Swapping side chains on a nanobody against Cas2

The target is the bacterial CRISPR-associated endoribonuclease Cas2: MRVLVMFDLPVVTKRERRTATKFRKYLLNEGYVMLQYSIYYRICNGYDMAKKFSYQIENHVPEKGSVRMLTLTEKQFSEMRLLVGDPLPNEEKVKSDNLTVF

The starting nanobody is: QVQLVESGGGVVQPGRSLRLSCAASGFTSEILQTGWYRQAPGKQRELVASIAVSSGVKNYADSVKGRFTISRDNSKNTMYLQMNSLKPEDTAVYYCATETDDEDEPYPSLHWGQGTQVTVSS

Predicted starting complex, target first:
């Protein structure tokens, strides 16, 4: 199973960027991996593990913006299509003109 | 200059082992996570294993769990992938990747190596 985390956090001010970085650090330190910009996933060996990660993240979400979670099976994740773009390195570093902003 | 250099790839028979290395240099930002990805011909690049630098938390793809081990030598800034019980299905180009922290940027920096070929055939 994979827990998918998608977020849209404000990044206009330096304080906002630090807050977004703190959330990304939390995800990485818990073993999440970037799928693409602002989308991370955690490989879980079962439903109970996926629930644990889903519960823990609630204590680390920022005050502003949005954070969404979805649990996928390995089959569902493997069926994800890349319709446009190159698989990595287009997912390496996203320039500001490619940044999704709300 | 930021560089990731993979080594240790080659041609081996099924059931044998290889150890991949990824040497990181030129990083001025904190390295938060490193991982190994692979891409077989005609397929999308997939995560093989990852390790969070601070917590030591590791992840493995189901297809390699129990056979592959990711590790990191903090003193050498080098990441490893020990690949045991290799199968023909493990044939791919293997890439190391590193995510760094840059508090002055709105998004993380993800860096990739050039890749090393692993071929498992009889």
């Amino acid at each position: 199973m994979r827990v998918l985390v998608m977020f849209d956090l404000p990044v206009v001010t330096k304080r906002e960027r630090r807050t977004a970085t703190k959330f990304r650090k939390y995800l990485l330190n818990e073993g999440y991996v970037m799928l693409q910009y602002s989308i991370y996933y955690r490989i879980c060996n079962g439903y109970d593990m996926a629930k644990k990660f889903s519960y823990q993240i609630e204590n680390h979400v920022p005050e502003k913006g949005s954070v969404r979670m979805l649990t996928l099976t390995e089959k569902q994740f493997s069926e994800m299509r890349l319709l446009v773009g190159d698989p990595l390195p287009n997912e390496e570093k996203v320039k500001s003109d490619n940044l999704t902003v709300f | 200059q930021v560089q990731l250099v993979e080594s240790g790839g080659g041609v081996v028979q099924p059931g044998r082992s290889l150890r991949l290395s990824c040497a990181a240099s030129g990083f001025t930002s904190e390295i938060l996570q490193t991982g190994w990805y692979r891409q077989a011909p005609g397929k999308q690049r997939e995560l093989v294993a990852s390790i969070a630098v601070s917590s030591g938390v590791k992840n493995y793809a189901d297809s390699v769990k129990g056979r592959f081990t990711i590790s990191r030598d903090n003193s050498k800034n080098t990441m490893y992938l020990q690949m045991n019980s290799l199968k023909p299905e493990d044939t791919a180009v293997y890439y190391c990747a590193t995510e760094t922290d840059d508090e002055d940027e709105p998004y993380p920096s993800l860096h990739w190596g050039q890749g090393t070929q692993v071929t498992v055939s009889s």

The site spans a basic target helix carrying Arg17, Arg24, Lys25, Leu28 and Asn29, plus strands carrying Val33, Met34 and Tyr40 to Ile43. The binder's CDR1 lies against the helix, CDR2 sits near its end, and CDR3 reaches across helix, strands and loops. Numbering is sequential along each chain, with no antibody scheme. All structures and outcomes here come from prediction, and none from experiment. Every swap is on the binder, and the starting sequence is the first lead.

1. Val57→Thr + Asn59→Tyr is predicted to bind more weakly than the start. In CDR2, Thr57 gains a hydrogen bond to the target's Asn29 backbone, while Tyr59 trades bonds to target Gly31 and Arg42 for packing against Val33 and Ile43. The binder also shifts, so the ring may be awkward to accommodate.

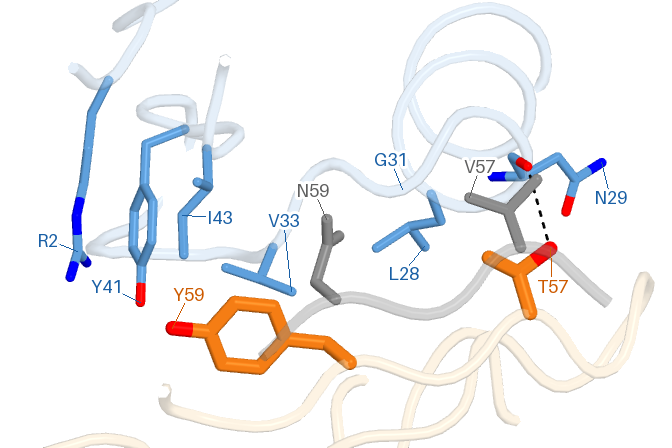
Asn59→Tyr and Val57→Thr, with old side chains gray and new ones orange, beside target Asn29, Val33 and Ile43 in blue. Dashes in these pictures mark polar contacts in a single prediction; the text goes by what most predictions agree on, which may be fewer bonds.

2. Asn59→Gln + Leu110→Asp is predicted to diminish binding. Gln59 reaches the backbones of target Gly31 and Ile43, but the binder moves and its Leu47 leaves target Val33. In CDR3, Asp110 only grazes target Met34, and an unpaired charge beside that nonpolar residue may be costly.

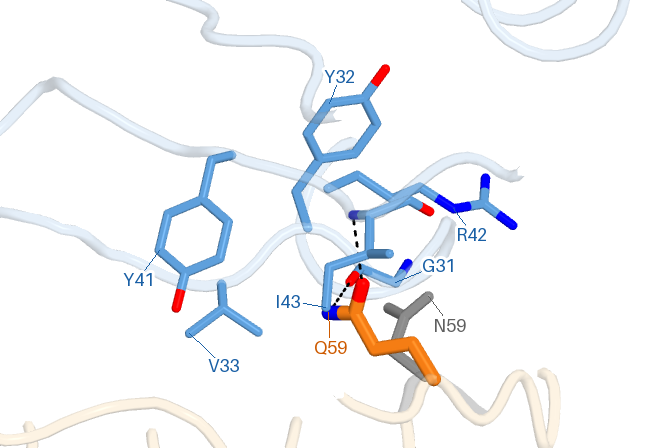
Asn59→Gln near target Gly31, Arg42 and Ile43.

3. Pro106→Met + Leu110→Asn leaves predicted binding about the same, so the start remains the current lead. In CDR3, Met106 keeps target Val11 and exchanges packing against Arg17 for a backbone hydrogen bond to Tyr37, possibly an even trade. Asn110 is as peripheral as the leucine it replaces.

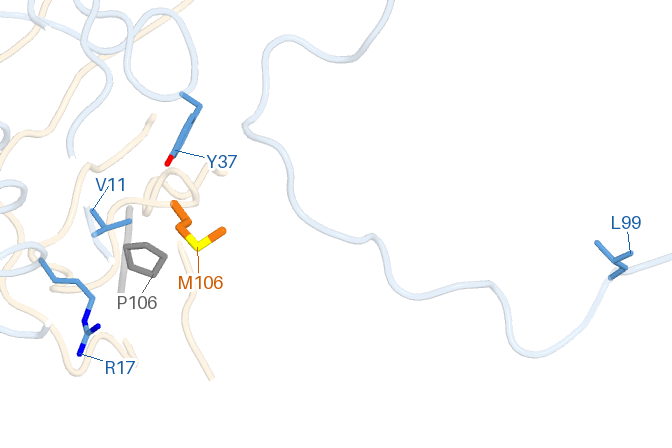
Pro106→Met among target Val11, Arg17 and Tyr37.

4. Glu30→Gln + Asn59→Gln is predicted to bind more tightly and becomes the current lead. CDR1 gives up Glu30's salt bridge to target Lys25. Gln59, one methylene longer than asparagine, drops target Arg42 but bonds to the Gly31 and Ile43 backbones and rests against Ile43. That reach plausibly helps, although design 2 shows that the accompanying swap matters.

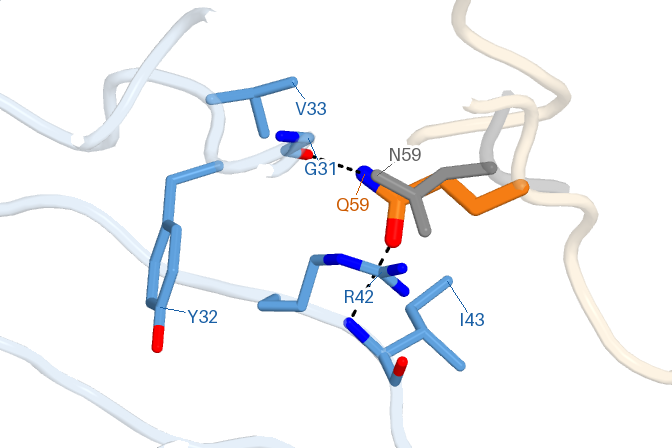
Asn59→Gln alongside target Gly31, Val33 and Ile43.

5. With Gln59→Asn + Asp101→Glu, the binder is predicted to bind more weakly than the current lead. Asn59 recovers target Arg42 and loses Ile43. In CDR3, the longer Glu101 moves its salt bridge from target Lys25 to Arg24. The result fits a preference for glutamine at 59, but either swap could be responsible.

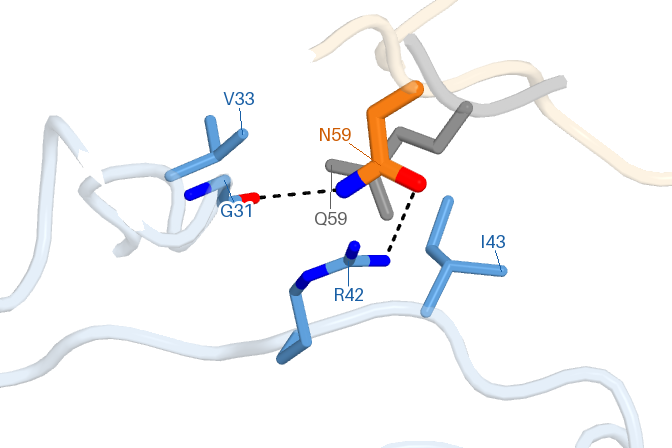
Gln59→Asn with target Gly31, Arg42 and Ile43.

6. Ser50→Glu + Thr100→Leu is predicted to diminish binding sharply. In the current lead, CDR2's Ser50 just brushes target Gly31 and Val33, and CDR3's Thr100 bonds through its backbone to target Arg24. The variant cannot be placed reliably, so the idea that glutamate crowds a tight, uncharged spot is only a guess.

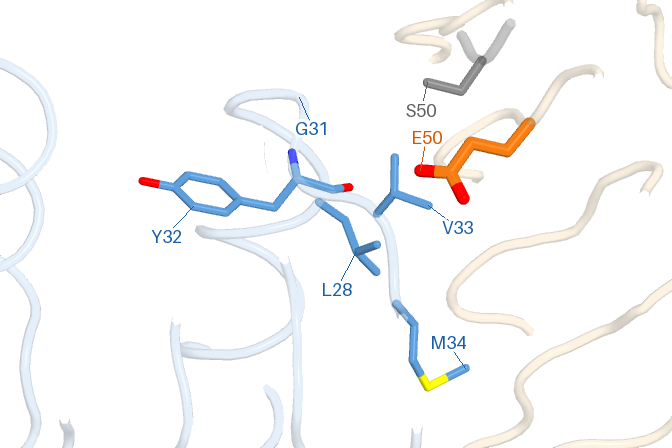
Ser50→Glu in the vicinity of target Gly31 and Val33.

7. Ser50→Ile + Ser55→Asn, both in CDR2, is predicted to bind much more weakly. Ile50 presses against target Gly31 and Val33, while Asn55 retains only part of serine's hold on target Asn29. The binder shifts and loses framework contacts with target Tyr41 and Met80, suggesting that small residues let this loop seat better.

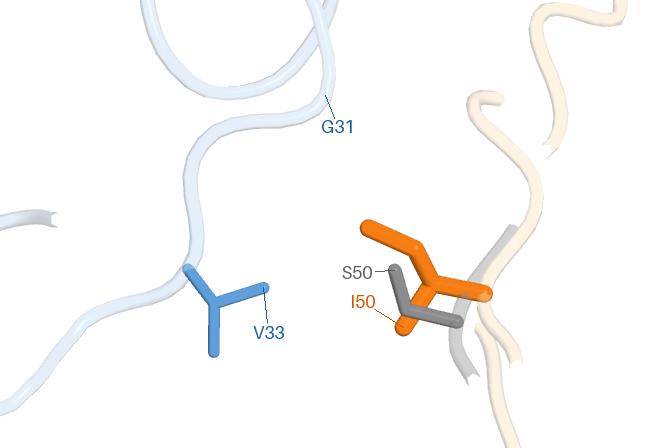
Ser50→Ile next to target Gly31 and Val33.

8. Gln59→Glu + Pro108→Trp is predicted to diminish binding greatly. Glu59 forms a salt bridge with target Arg42 but loses the Gly31 and Ile43 backbone bonds, consistent with a carboxylate lacking the amide's donor group. In CDR3, Trp108 leaves target Arg24 for target Tyr37 and Leu99. Removing proline may also loosen the loop.

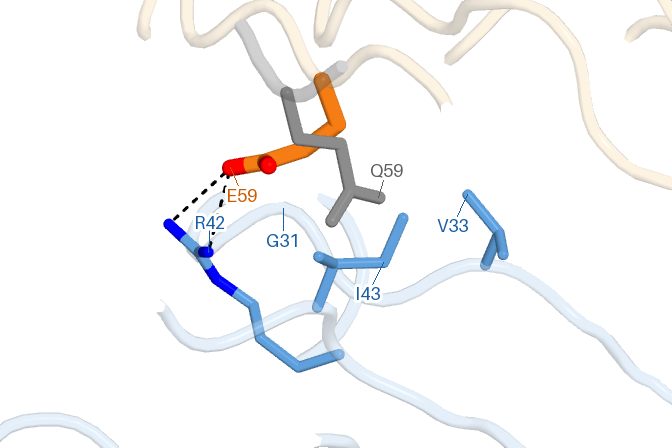
Gln59→Glu beside target Gly31, Arg42 and Ile43.

9. Glu99→Lys + Tyr107→Arg is predicted to bind far more weakly. In the current lead's CDR3, Glu99 pairs with target Arg24 and hydrogen-bonds to Tyr40, while Tyr107 nestles among target Phe7, Val11 and Ser38 and bonds to the Leu9 backbone. No dependable arrangement emerges for the variant. Adding positive charge opposite a basic helix is a likely problem.

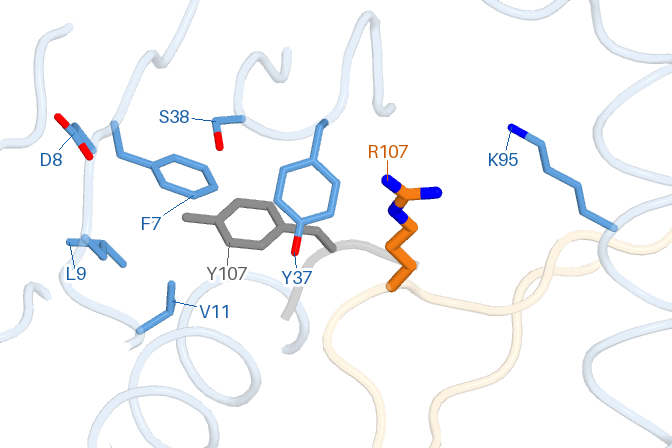
Tyr107→Arg with target Phe7, Leu9, Val11 and Ser38.

10. Glu99→Leu + Thr100→Asp is predicted to diminish binding substantially. Leu99 lies against target Leu28 and Met34 but cannot reproduce glutamate's polar links to Arg24 and Tyr40. Asp100 also loses the backbone bond to target Arg24. Nonpolar packing appears to be a poor substitute for this network.

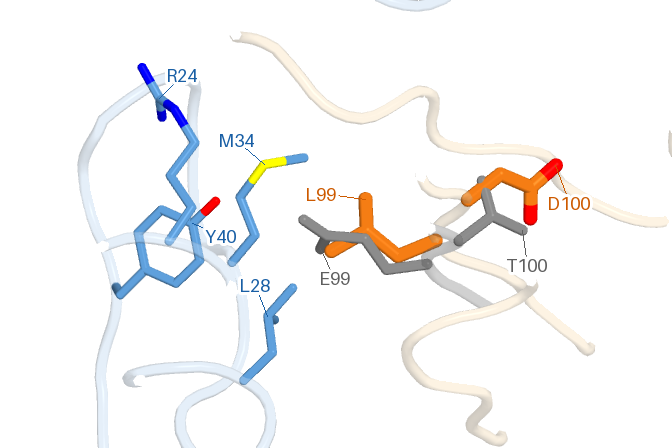
Glu99→Leu and Thr100→Asp near target Arg24, Leu28, Met34 and Tyr40.

11. The CDR3 pair Thr100→Gln + Glu103→Leu is predicted to bind more weakly. Gln100 preserves the backbone bond to target Arg24, and Leu103 adds packing against target Thr21, so the contacts do not explain the decline. Losing an acid near the basic helix is one possibility.

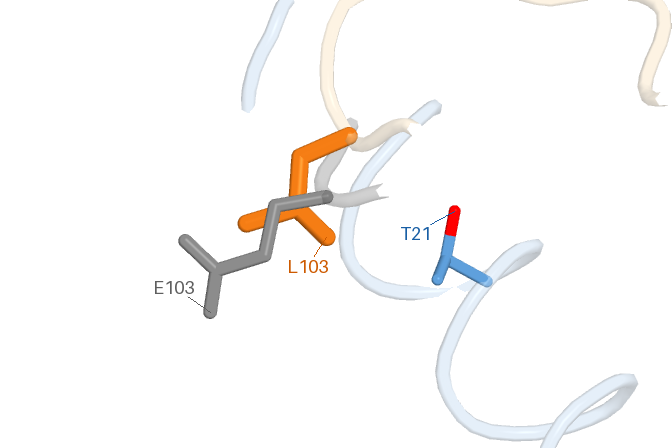
Glu103→Leu beside target Thr21.

12. With Ser55→Gly + Glu99→Asn, predicted binding is much weaker. Gly55 lets go of target Asn29. The short, neutral Asn99 still touches target Leu28 but engages neither Arg24 nor Tyr40. The binder moves and Thr100 loses its backbone bond too, perhaps because CDR2 and CDR3 are loosened together.

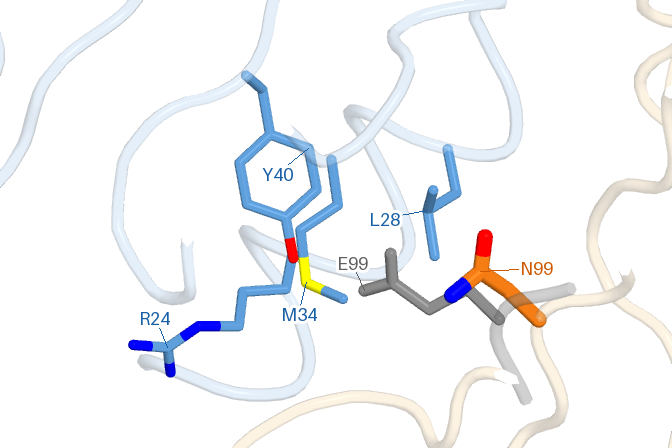
Glu99→Asn among target Arg24, Leu28 and Tyr40.

13. Tyr107→Val + Ser109→Phe is predicted to diminish binding. Val107 meets target Tyr37 in place of tyrosine's contacts with Phe7, Leu9, Val11 and Ser38. Further along CDR3, Phe109 gives up serine's hydrogen bond to target Tyr37 and only skims Met34. The new ring seems to offer little in return for the one removed.

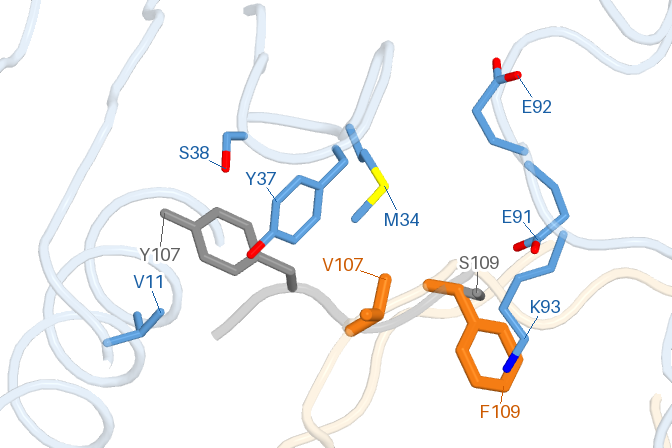
Tyr107→Val and Ser109→Phe with target Val11, Met34, Tyr37 and Ser38.

14. Leu32→Gly + Ser109→Met is predicted to boost binding, and both swaps join the current lead. Gly32 surrenders CDR1 packing against target Lys25 and Leu28, while flexible Met109 trades the bond to target Tyr37 for packing along Asn90 and Glu91. The binder's Asp102 gains a backbone bond to target Arg24, and its Glu103 pairs with target Lys25. Removing leucine may make room for CDR3, though neither swap is tested alone.

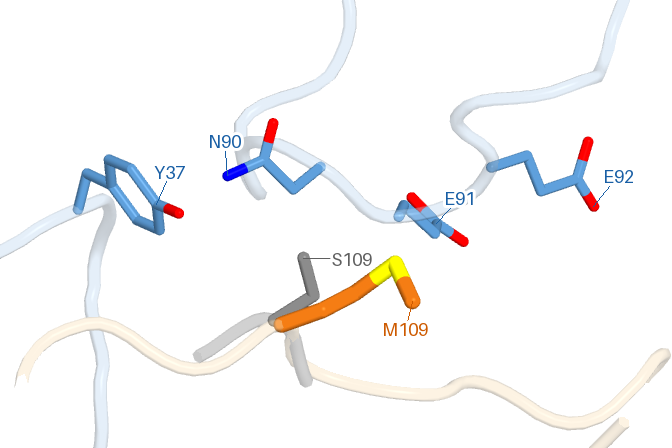
Ser109→Met near target Tyr37, Asn90 and Glu91.

15. Asp101→Tyr + Asp104→Asn is predicted to bind more weakly than this new lead. Tyr101 stays against target Lys25 without the salt bridge, and Asn104 loses aspartate's links to target Arg17 and Arg18. The binder's Glu99 and Thr100 also lose their bonds to target Arg24. Extra packing by the CDR3 prolines apparently cannot make up for the missing charges.

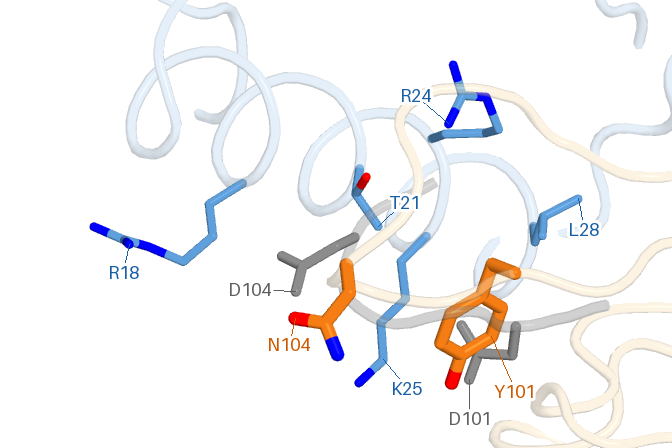
Asp101→Tyr and Asp104→Asn along target Arg18, Arg24 and Lys25.

16. Ser55→Gly + Leu110→Phe is predicted to diminish binding severely. The swaps remove the serine that holds target Asn29 and put a rigid ring where leucine now rests against target Met34. Lost bonding or crowding could contribute, but the modelled complex is too uncertain to tell.

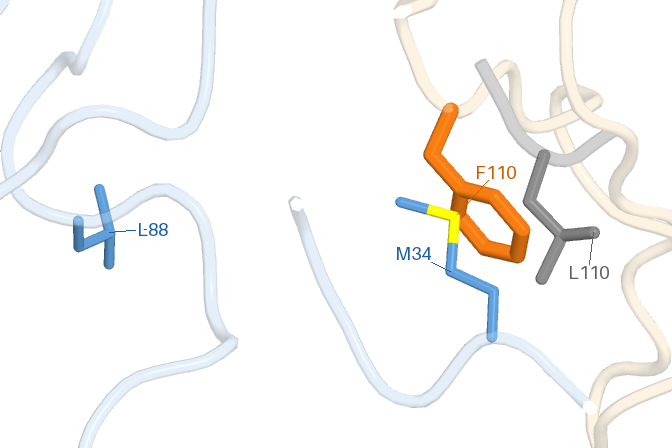
Leu110→Phe with target Met34 and Leu88.

17. Gln33→Tyr + Glu99→Ile is predicted to bind far more weakly. In CDR1, Tyr33 keeps the packing against target Leu28 and Val33 but loses the bond to the Tyr32 backbone. Ile99, like leucine earlier, contacts target Leu28 and Met34 while abandoning Arg24 and Tyr40. Both positions retain packing, which points to the polar losses.

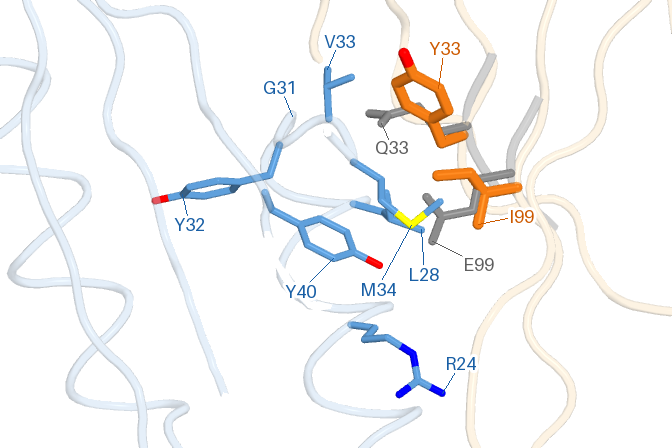
Gln33→Tyr and Glu99→Ile among target Arg24, Leu28, Tyr32 and Tyr40.

18. Glu99→Gln + Met109→Ser is predicted to diminish binding. Gln99 keeps the hydrogen bond to target Tyr40 but lacks the Arg24 salt bridge, Ser109 finds no lasting partner, and the binder shifts. The decline is milder than in the other designs that replace Glu99, hinting that the Tyr40 bond has value, although their accompanying swaps differ.

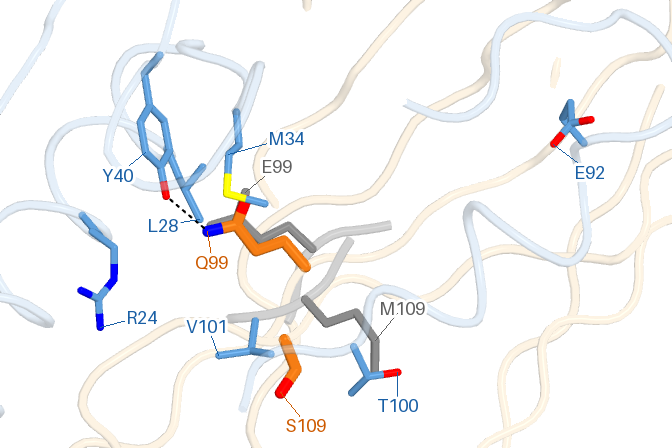
Glu99→Gln and Met109→Ser near target Arg24, Tyr40 and Glu92.

The best overall is design 14, which carries Glu30→Gln + Leu32→Gly + Asn59→Gln + Ser109→Met. It is predicted to bind much more tightly than the start, with moderate confidence in the modelled interface.

Its sequence is: QVQLVESGGGVVQPGRSLRLSCAASGFTSQIGQTGWYRQAPGKQRELVASIAVSSGVKQYADSVKGRFTISRDNSKNTMYLQMNSLKPEDTAVYYCATETDDEDEPYPMLHWGQGTQVTVSS

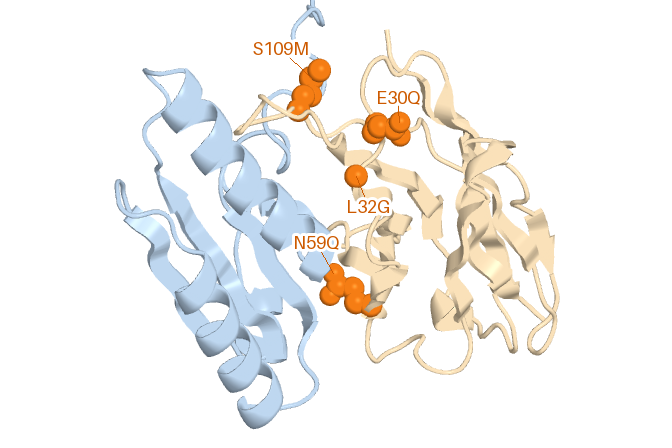
The whole final complex, with the target pale blue, the binder pale orange and side chains that differ from the start as orange spheres.

Against this target, the predictions favor an acidic CDR3 facing the basic helix. The clearest case is the binder's Glu99, which has the length and charge to engage target Arg24 and Tyr40 together. Every design replacing it fares worse, though always with a second swap. The binder's Asp101 and Glu103 pair with target Lys25, its Asp104 with Arg18, and its Glu105 with Arg17. Beyond those acids, the favored binder packs through aromatic Tyr107, Pro108, flexible Met109 and Leu110.

Elsewhere on the binder, the predictions favor glutamines at 33 and 59 that can bond to the target's backbone, small serines at 50 and 55, and glycine at 32 in company with Met109. They argue against neutralizing or reversing CDR3's charges, enlarging position 50, and trading a well-placed hydrogen bond or salt bridge for hydrophobic bulk. Acid also seems to need the right location, since designs adding it at 50, 59, 100 or 110 are all predicted to bind more weakly.